Binder variants against S-ribosylhomocysteine lyase

The target is S-ribosylhomocysteine lyase from Deinococcus radiodurans.

Target sequence: MPDMANVESFDLDHTKVKAPYVRLAGVKTTPKGDQISKYDLRFLQPNQGAIDPAAIHTLEHLLAGYMRDHLEGVVDVSPMGCRTGMYMAVIGEPDEQGVMKAFEAALKDTAGHDQPIPGVSELECGNYRDHDLAAARQHARDVLDQGLKVQETILLER

Starting minibinder sequence: GGREMLERLRERYRERLSDEMVDDVFRLMMELFADDGEEFDEDDFDEDHEDAFEIFVELFEDDVEERRRRRS

Computed backbone of the complex, before any changes:
């Protein structure tokens, strides 16, 4: 049987992408025939900086709600360990253009967010003090100002 | 670690999924949550992931009512 740990994102040539972007990072099919698609929602050019931990934590909370407002089937939106973007898992067939438009809409919502950060309390969040709304909003604005595109996966040669 | 978590998930879901299907959901989640160029650290599997696990279980479960109709 093929090794299920061999996901497409392990092979991406990060030197050949241009952030910000949406990229289809993988597709899996369940035994019932449902598809689950993984998306790379890239804010910053890889290896040229990182979003501060407080800001990306805030982005995670905001995008959890805002992505669901604009896209059906969102299961999870999580920061990358490198903190240059987020991964999103979505139930449904691949639709990079639809995801890009939803992400753009969610970033507009994020940039205009003037309410308390959702889910920030000792009961709801493991580190409720580690947030930065102003920085999160600025990152959203920066992506919108630069313009999103769909990025094809450029594989790293082995 | 991750073996203990997987064994706990197998016990939790044994009335709904085979051990093999629980393993498949677990591996799917490990792949979905992996960072760029890394494998997901099984020791980072926490309570939030357990909640997401239930969502994925529903995608793997057979339709019990549909199976019953097919047998009749």
């Amino acid at each position: 049987m093929p090794d299920m740990a061999n996901v497409e994102s392990f092979d991406l040539d990060h030197t050949k992408v241009k952030a910000p972007y949406v990229r289809l990072a993988g597709v899996k099919t369940t035994p019932k025939g449902d598809q689950i698609s993984k998306y790379d929602l890239r804010f910053l050019q890889p290896n040229q900086g990182a979003i501060d931990p407080a800001a990306i934590h805030t982005l995670e909370h905001l995008l959890a709600g805002y992505m669901r407002d604009h896209l059906e089937g969102v299961v999870d939106v999580s920061p990358m360990g490198c903190r240059t973007g987020m991964y999103m898992a979505v139930i449904g067939e691949p639709d990079e253009q639809g995801v890009m438009k939803a992400f753009e809409a969610a970033l507009k919502d994020t940039a205009g967010h003037d309410q308390p950060i959702p889910g920030v309390s000792e009961l709801e969040c493991g580190n409720y003090r580690d947030h930065d709304l102003a920085a999160a909003r600025q990152h959203a604005r920066d992506v919108l100002d630069q313009g999103l595109k769909v990025q094809e996966t450029i594989l790293l040669e082995r | 670690g991750g073996r203990e978590m997987l064994e706990r998930l197998r016990e939790r879901y044994r009335e709904r999924l085979s051990d093999e299907m629980v393993d498949d959901v677990f591996r799917l989640m490990m792949e979905l949550f992996a960072d760029d160029g890394e494998e997901f650290d099984e020791d980072d599997f926490d309570e939030d992931h357990e909640d997401a696990f239930e969502i994925f279980v529903e995608l793997f479960e057979d339709d019990v009512e549909e199976r019953r109709r097919r047998r009749s």

All structures and binding outcomes described here are computed predictions, not laboratory measurements.

1. The first variant combines p.Glu31Val and p.Leu32Ile in binder helix 2 with p.Asp36Trp in the following loop. The starting design, the initial baseline, has no reliably modelled position on the target, so the old residues have no assignable contacts. Put simply, the edits are predicted to make the binder stick less tightly. The variant cannot be placed either, leaving the decline unexplained.

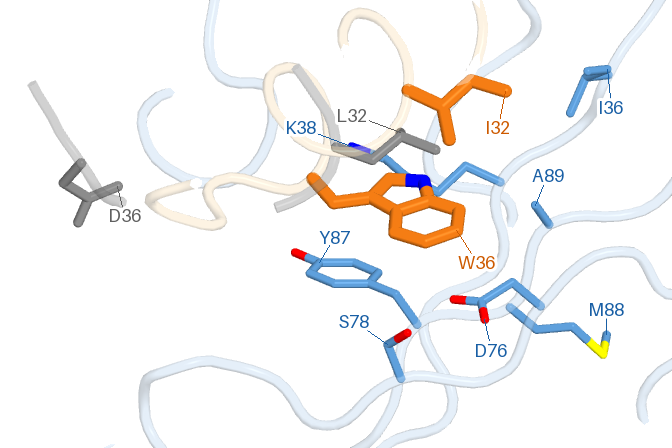
Binder edits p.Asp36Trp and p.Leu32Ile, with the old binder overlaid on the new pose, old side chains gray, new ones orange, and target residues including Ile36, Lys38 and Tyr87 blue. Only one of the repeated predictions is pictured each time, with dashes for its possible hydrogen bonds; some don't hold up in repeat predictions, and the text doesn't count them.

2. The edit p.Leu28Trp enlarges a helix 2 residue whose contacts are likewise unknown. Once this edit is made, binding is expected to stay about level with the baseline. The large indole ring yields no dependable docking, and the edit is not kept.

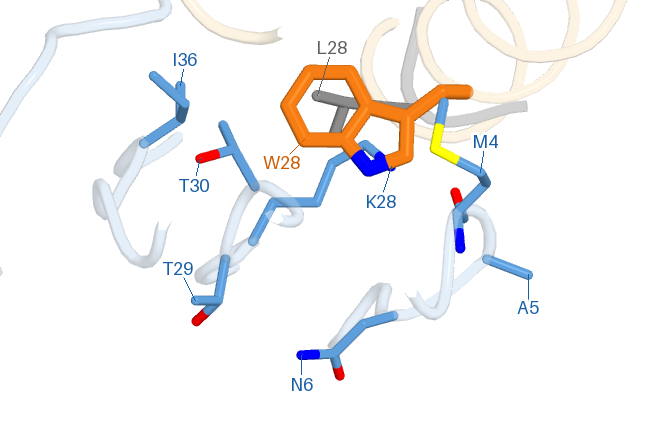
Binder edit p.Leu28Trp with target residues including Lys28, Thr29, Thr30 and Ile36.

3. In helix 3, p.Glu61Met replaces an acidic residue, again without an assignable partner, with a nonpolar one. In the model, this renders the binder less sticky toward the target than the baseline. Its placement remains uncertain, so no contact explains why.

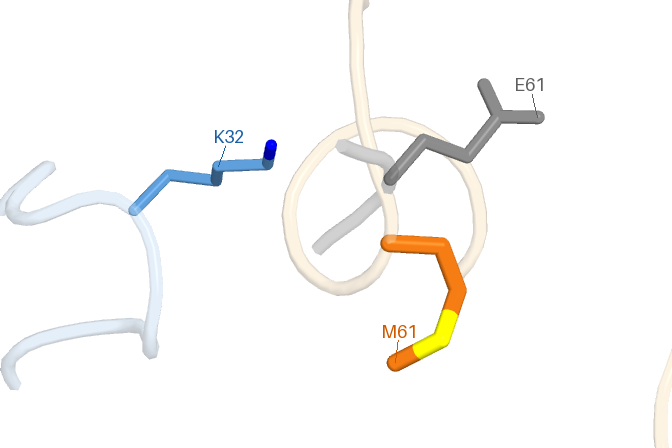
Binder edit p.Glu61Met with target Lys32.

4. The edit p.Leu32Tyr puts a phenol ring in place of a helix 2 leucine with no established contacts. Benchmarked against the baseline, the variant ranks lower for predicted binding. No trustworthy complex emerges to suggest a cause, and the starting design stands.

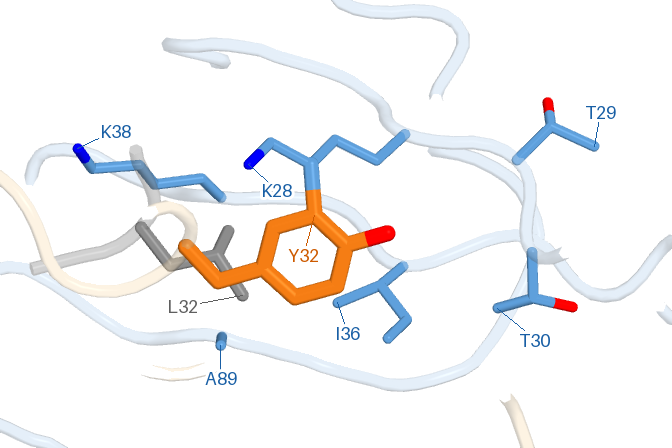
Binder edit p.Leu32Tyr with target residues including Lys28, Ile36, Lys38 and Ala89.

5. This variant joins p.Leu28Phe in helix 2, p.Asp36Glu in the loop and p.Asp51Pro in helix 3, all at residues without defined partners. In short, the binder is predicted to stick far more tightly, and all three edits enter the baseline. In the now credible complex, binder Phe28 rests against target Lys28, Thr29, Thr30 and Ile36. Binder Glu36 forms a salt bridge with target Arg23 and both packs against and hydrogen-bonds to target Tyr87, although it lies near the like-charged target Asp40. Binder Pro51 makes no persistent contact. Aromatic packing on the strands and charge pairing plausibly help, but this variant cannot separate the edits.

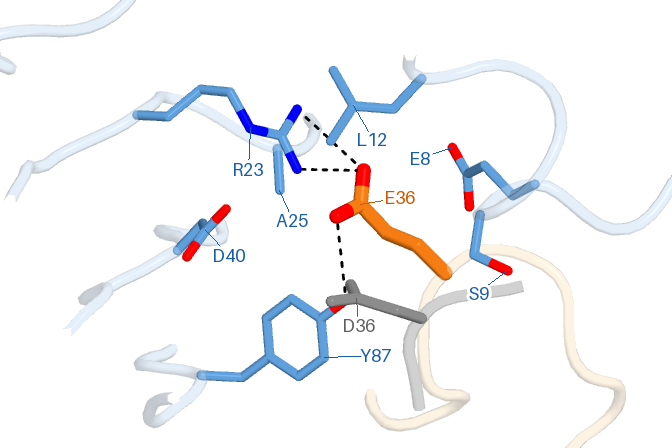
Binder edit p.Asp36Glu with target residues including Arg23, Asp40 and Tyr87.

6. Here p.Tyr13Glu in helix 1 accompanies p.Ile55Ser and p.Phe56Leu in helix 3. Binder Tyr13 has no lasting contact, whereas Ile55 lies against target Val75, and Phe56 against target Ile36 and Val75. With these edits, binding is expected to decrease relative to the baseline. Binder Glu13 remains unengaged, Leu56 keeps both partners, and Ser55 only grazes target Val74 and Ile91. The binder shifts, losing the salt bridge from its Glu31 to target Lys28. A small polar serine may suit this hydrophobic patch poorly, though its effect is not isolated.

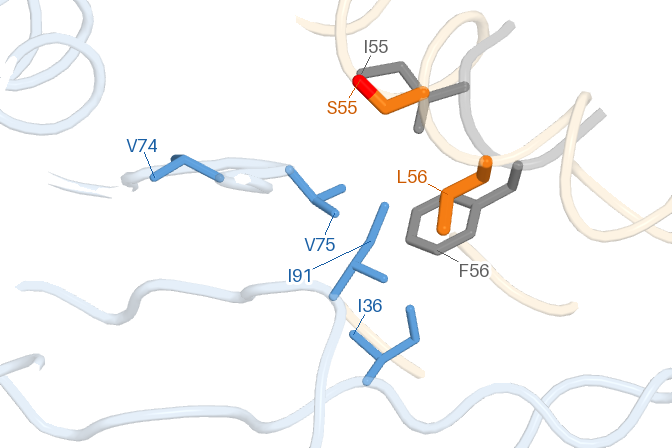
Binder edits p.Phe56Leu and p.Ile55Ser with target Ile36, Val74, Val75 and Ile91.

7. The edit p.Phe60Ser removes a helix 3 ring that sits on target Thr30 and Pro31. As modelled, it leaves the binder about as sticky as the baseline, and it is not retained. Binder Ser60 merely brushes target Pro31 and Lys32, but the pose shifts so that binder Met21, Asp24 and Phe28 meet that proline, perhaps compensating for the ring.

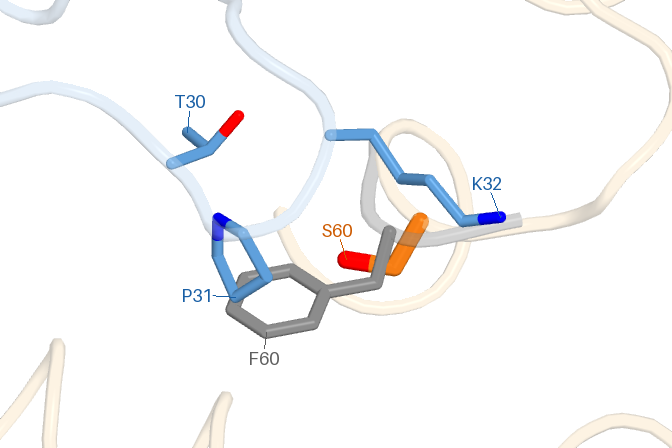
Binder edit p.Phe60Ser with target Thr30, Pro31 and Lys32.

8. The edit p.Asp63Glu lengthens a loop residue that leans on target Lys32. Compared with the baseline, the variant ranks lower for computed binding. Binder Glu63 meets target Pro31 instead, and the pose moves, bringing binder Glu31 near target Glu8 and parting binder Asp35 from target Tyr87. Repulsion and lost packing may outweigh the contacts gained elsewhere.

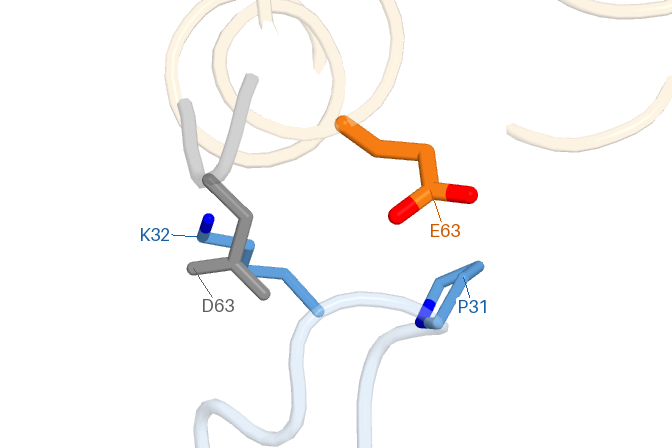
Binder edit p.Asp63Glu with target Pro31 and Lys32, the old binder overlaid on the new pose.

9. In helix 2, p.Phe33His alters a ring that packs against target Asp76. Put simply, the binder is predicted to hold less tightly than the baseline. Binder His33 keeps that packing and adds hydrogen bonds to target Asp76 and Ser78, but binder Glu36 loses a hydrogen bond to target Tyr87, and binder Phe28 leaves target Thr29. The new bonds may not repay these losses and the cost of stripping water from a polar ring.

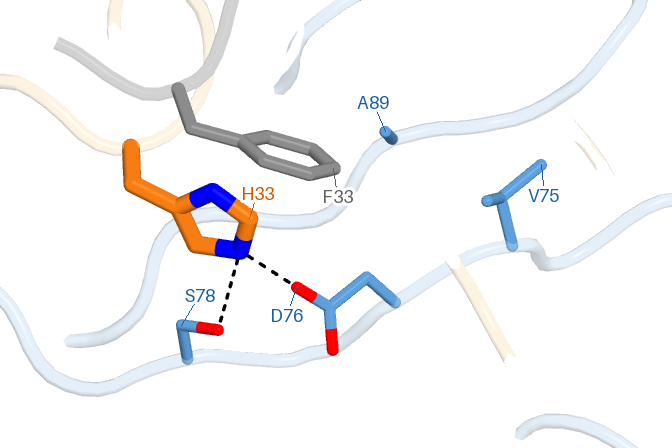
Binder edit p.Phe33His with target Val75, Asp76, Ser78 and Ala89.

10. The edit p.Asp35Glu extends a loop residue that hydrogen-bonds to the backbone of target Gly81 and touches target Tyr87. Once it is made, binding is expected to increase slightly, and the variant becomes the baseline. Binder Glu35 retains only the bond to target Gly81, while its neighbour Glu36 gains packing on target Ser9 and loses its backbone hydrogen bond to target Tyr87. The longer side chain may reach its partner more comfortably, but the contacts offer no clear explanation.

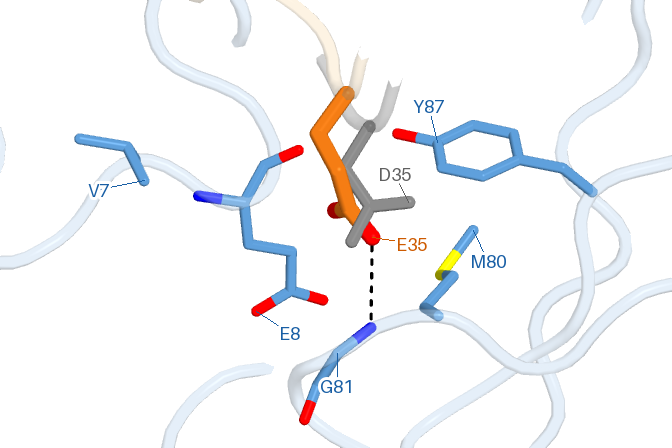
Binder edit p.Asp35Glu with target residues including Met80, Gly81 and Tyr87.

11. This variant carries p.Leu6Phe, p.Glu31Asp and p.Glu50Tyr, in helices 1, 2 and 3 respectively. Of the old residues, only Glu31 consistently engages the target, through packing and a salt bridge with its Lys28. In the model, the edits render the binder neither appreciably more nor less sticky, and the baseline is unchanged. Binder Asp31 preserves both interactions, while Phe6 and Tyr50 find no stable partner, which probably explains the similarity.

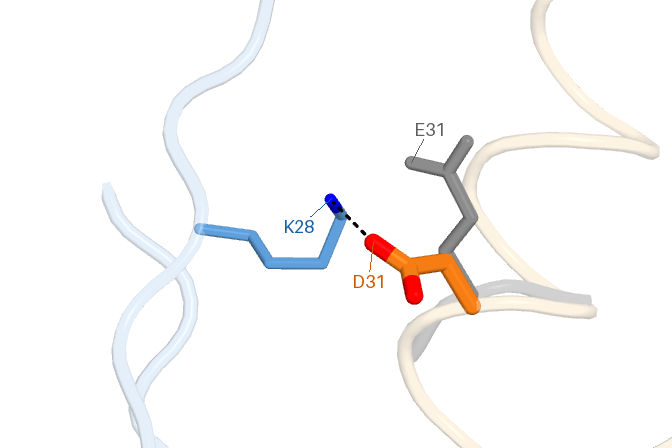
Binder edit p.Glu31Asp with target Lys28.

12. The edits p.Phe28Glu, p.Phe60Val and p.Glu61Trp span helices 2 and 3. Binder Phe28 covers target Lys28, Thr29, Thr30 and Ile36, binder Phe60 meets target Thr30 and Pro31, and binder Glu61 skims target Lys32. Set against the baseline, the variant ranks far lower for predicted binding. It can no longer be docked reliably. Putting a charge where the Phe28 ring packed is a plausible cause, but the other edits may contribute.

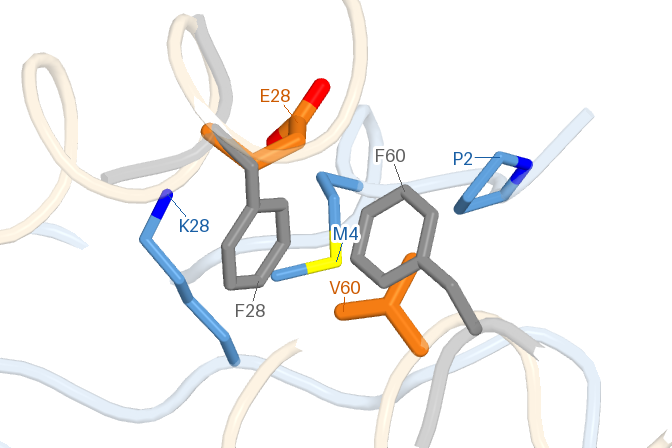
Binder edits p.Phe28Glu and p.Phe60Val with target Pro2, Met4 and Lys28, the old binder overlaid on the new pose.

13. The edit p.Leu32Ser shortens a helix 2 residue that nestles against target Lys28 and Ile36 and makes a backbone hydrogen bond to target Lys38. Simply stated, the binder is predicted to stick far less tightly than the baseline. No dependable pose survives this single edit, suggesting that leucine is a hydrophobic anchor. Shape probably matters too, since tyrosine also fares worse in variant 4.

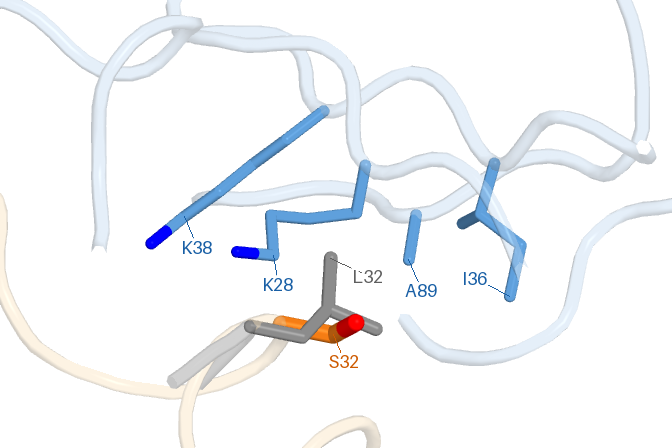
Binder edit p.Leu32Ser with target Lys28, Ile36, Lys38 and Ala89.

14. The edit p.Glu36Asp restores the starting loop residue. Binder Glu36 touches target Ser9 and Tyr87, hydrogen-bonds to the latter and pairs with target Arg23. With this reversion, binding is expected to fall slightly below the baseline. Binder Asp36 keeps those partners and adds hydrogen bonds to target Ser9 and His14 and a salt bridge with target Arg42, but approaches target Asp40. Repulsion or the cost of burying charge may offset the additions. The small effect suggests that p.Asp36Glu alone does not account for variant 5.

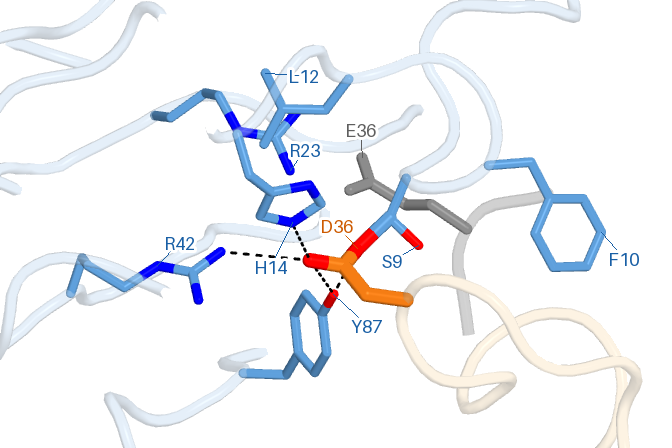
Binder edit p.Glu36Asp with target residues including Ser9, His14, Arg23, Arg42 and Tyr87.

15. In helix 3, p.Phe56Val shrinks a side chain that lies against target Ile36 and Val75. As computed, it renders the binder stickier than the baseline, and it is kept. Binder Val56 makes only glancing contact with those residues, but binder Leu32, Ala52 and Leu59 gain packing on target Ala89, Val75 and Ile36 respectively. Removing bulk probably lets the surrounding nonpolar residues settle closer.

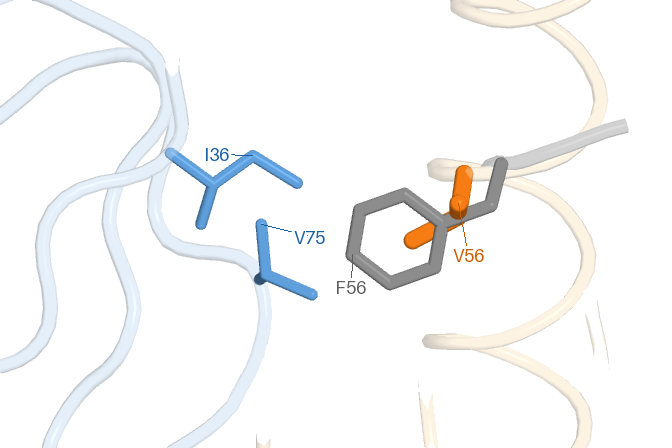
Binder edit p.Phe56Val with target Ile36 and Val75.

Variant 15 is the best design overall, carrying p.Leu28Phe, p.Asp35Glu, p.Asp36Glu, p.Asp51Pro and p.Phe56Val. It ranks far above the start for predicted binding, and its interface is modelled with moderate confidence.

Final sequence: GGREMLERLRERYRERLSDEMVDDVFRFMMELFAEEGEEFDEDDFDEDHEPAFEIVVELFEDDVEERRRRRS

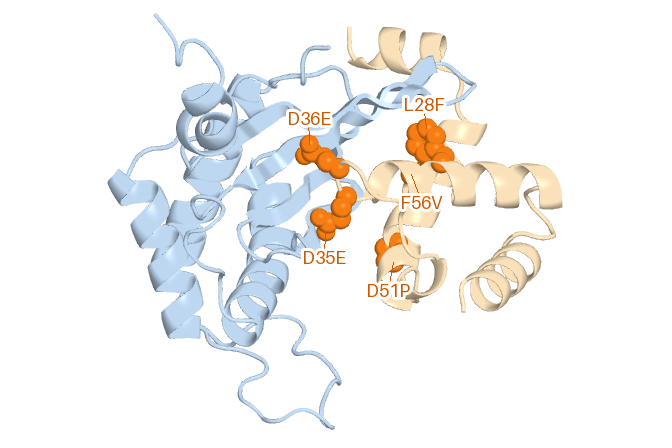
The whole final complex, with the target pale blue, the binder pale orange and side chains that differ from the start as orange spheres.

The predictions favor a binder that lays a nonpolar face across the target's strands, around target Ile36 and Val75. In binder helix 2, this means leucine at 32, phenylalanine rather than histidine at 33, and probably phenylalanine at 28, although that residue is never tested alone. In helix 3, Ala52, Ile55 and Leu59 supply packing, with valine preferred to phenylalanine at 56, while the ring at 60 appears dispensable.

Acidic binder residues complete the modelled interface. Either acid at 31 pairs with target Lys28, and glutamate is slightly favored at 35, facing the backbone of target Gly81, and at 36, facing target Arg23 and Tyr87. The predictions disfavor serine or tyrosine at binder position 32, glutamate at 63 and, on the weaker evidence of combined edits, glutamate at 28 or serine at 55. Overall, they favor well-fitted nonpolar packing over simply adding hydrogen bonds.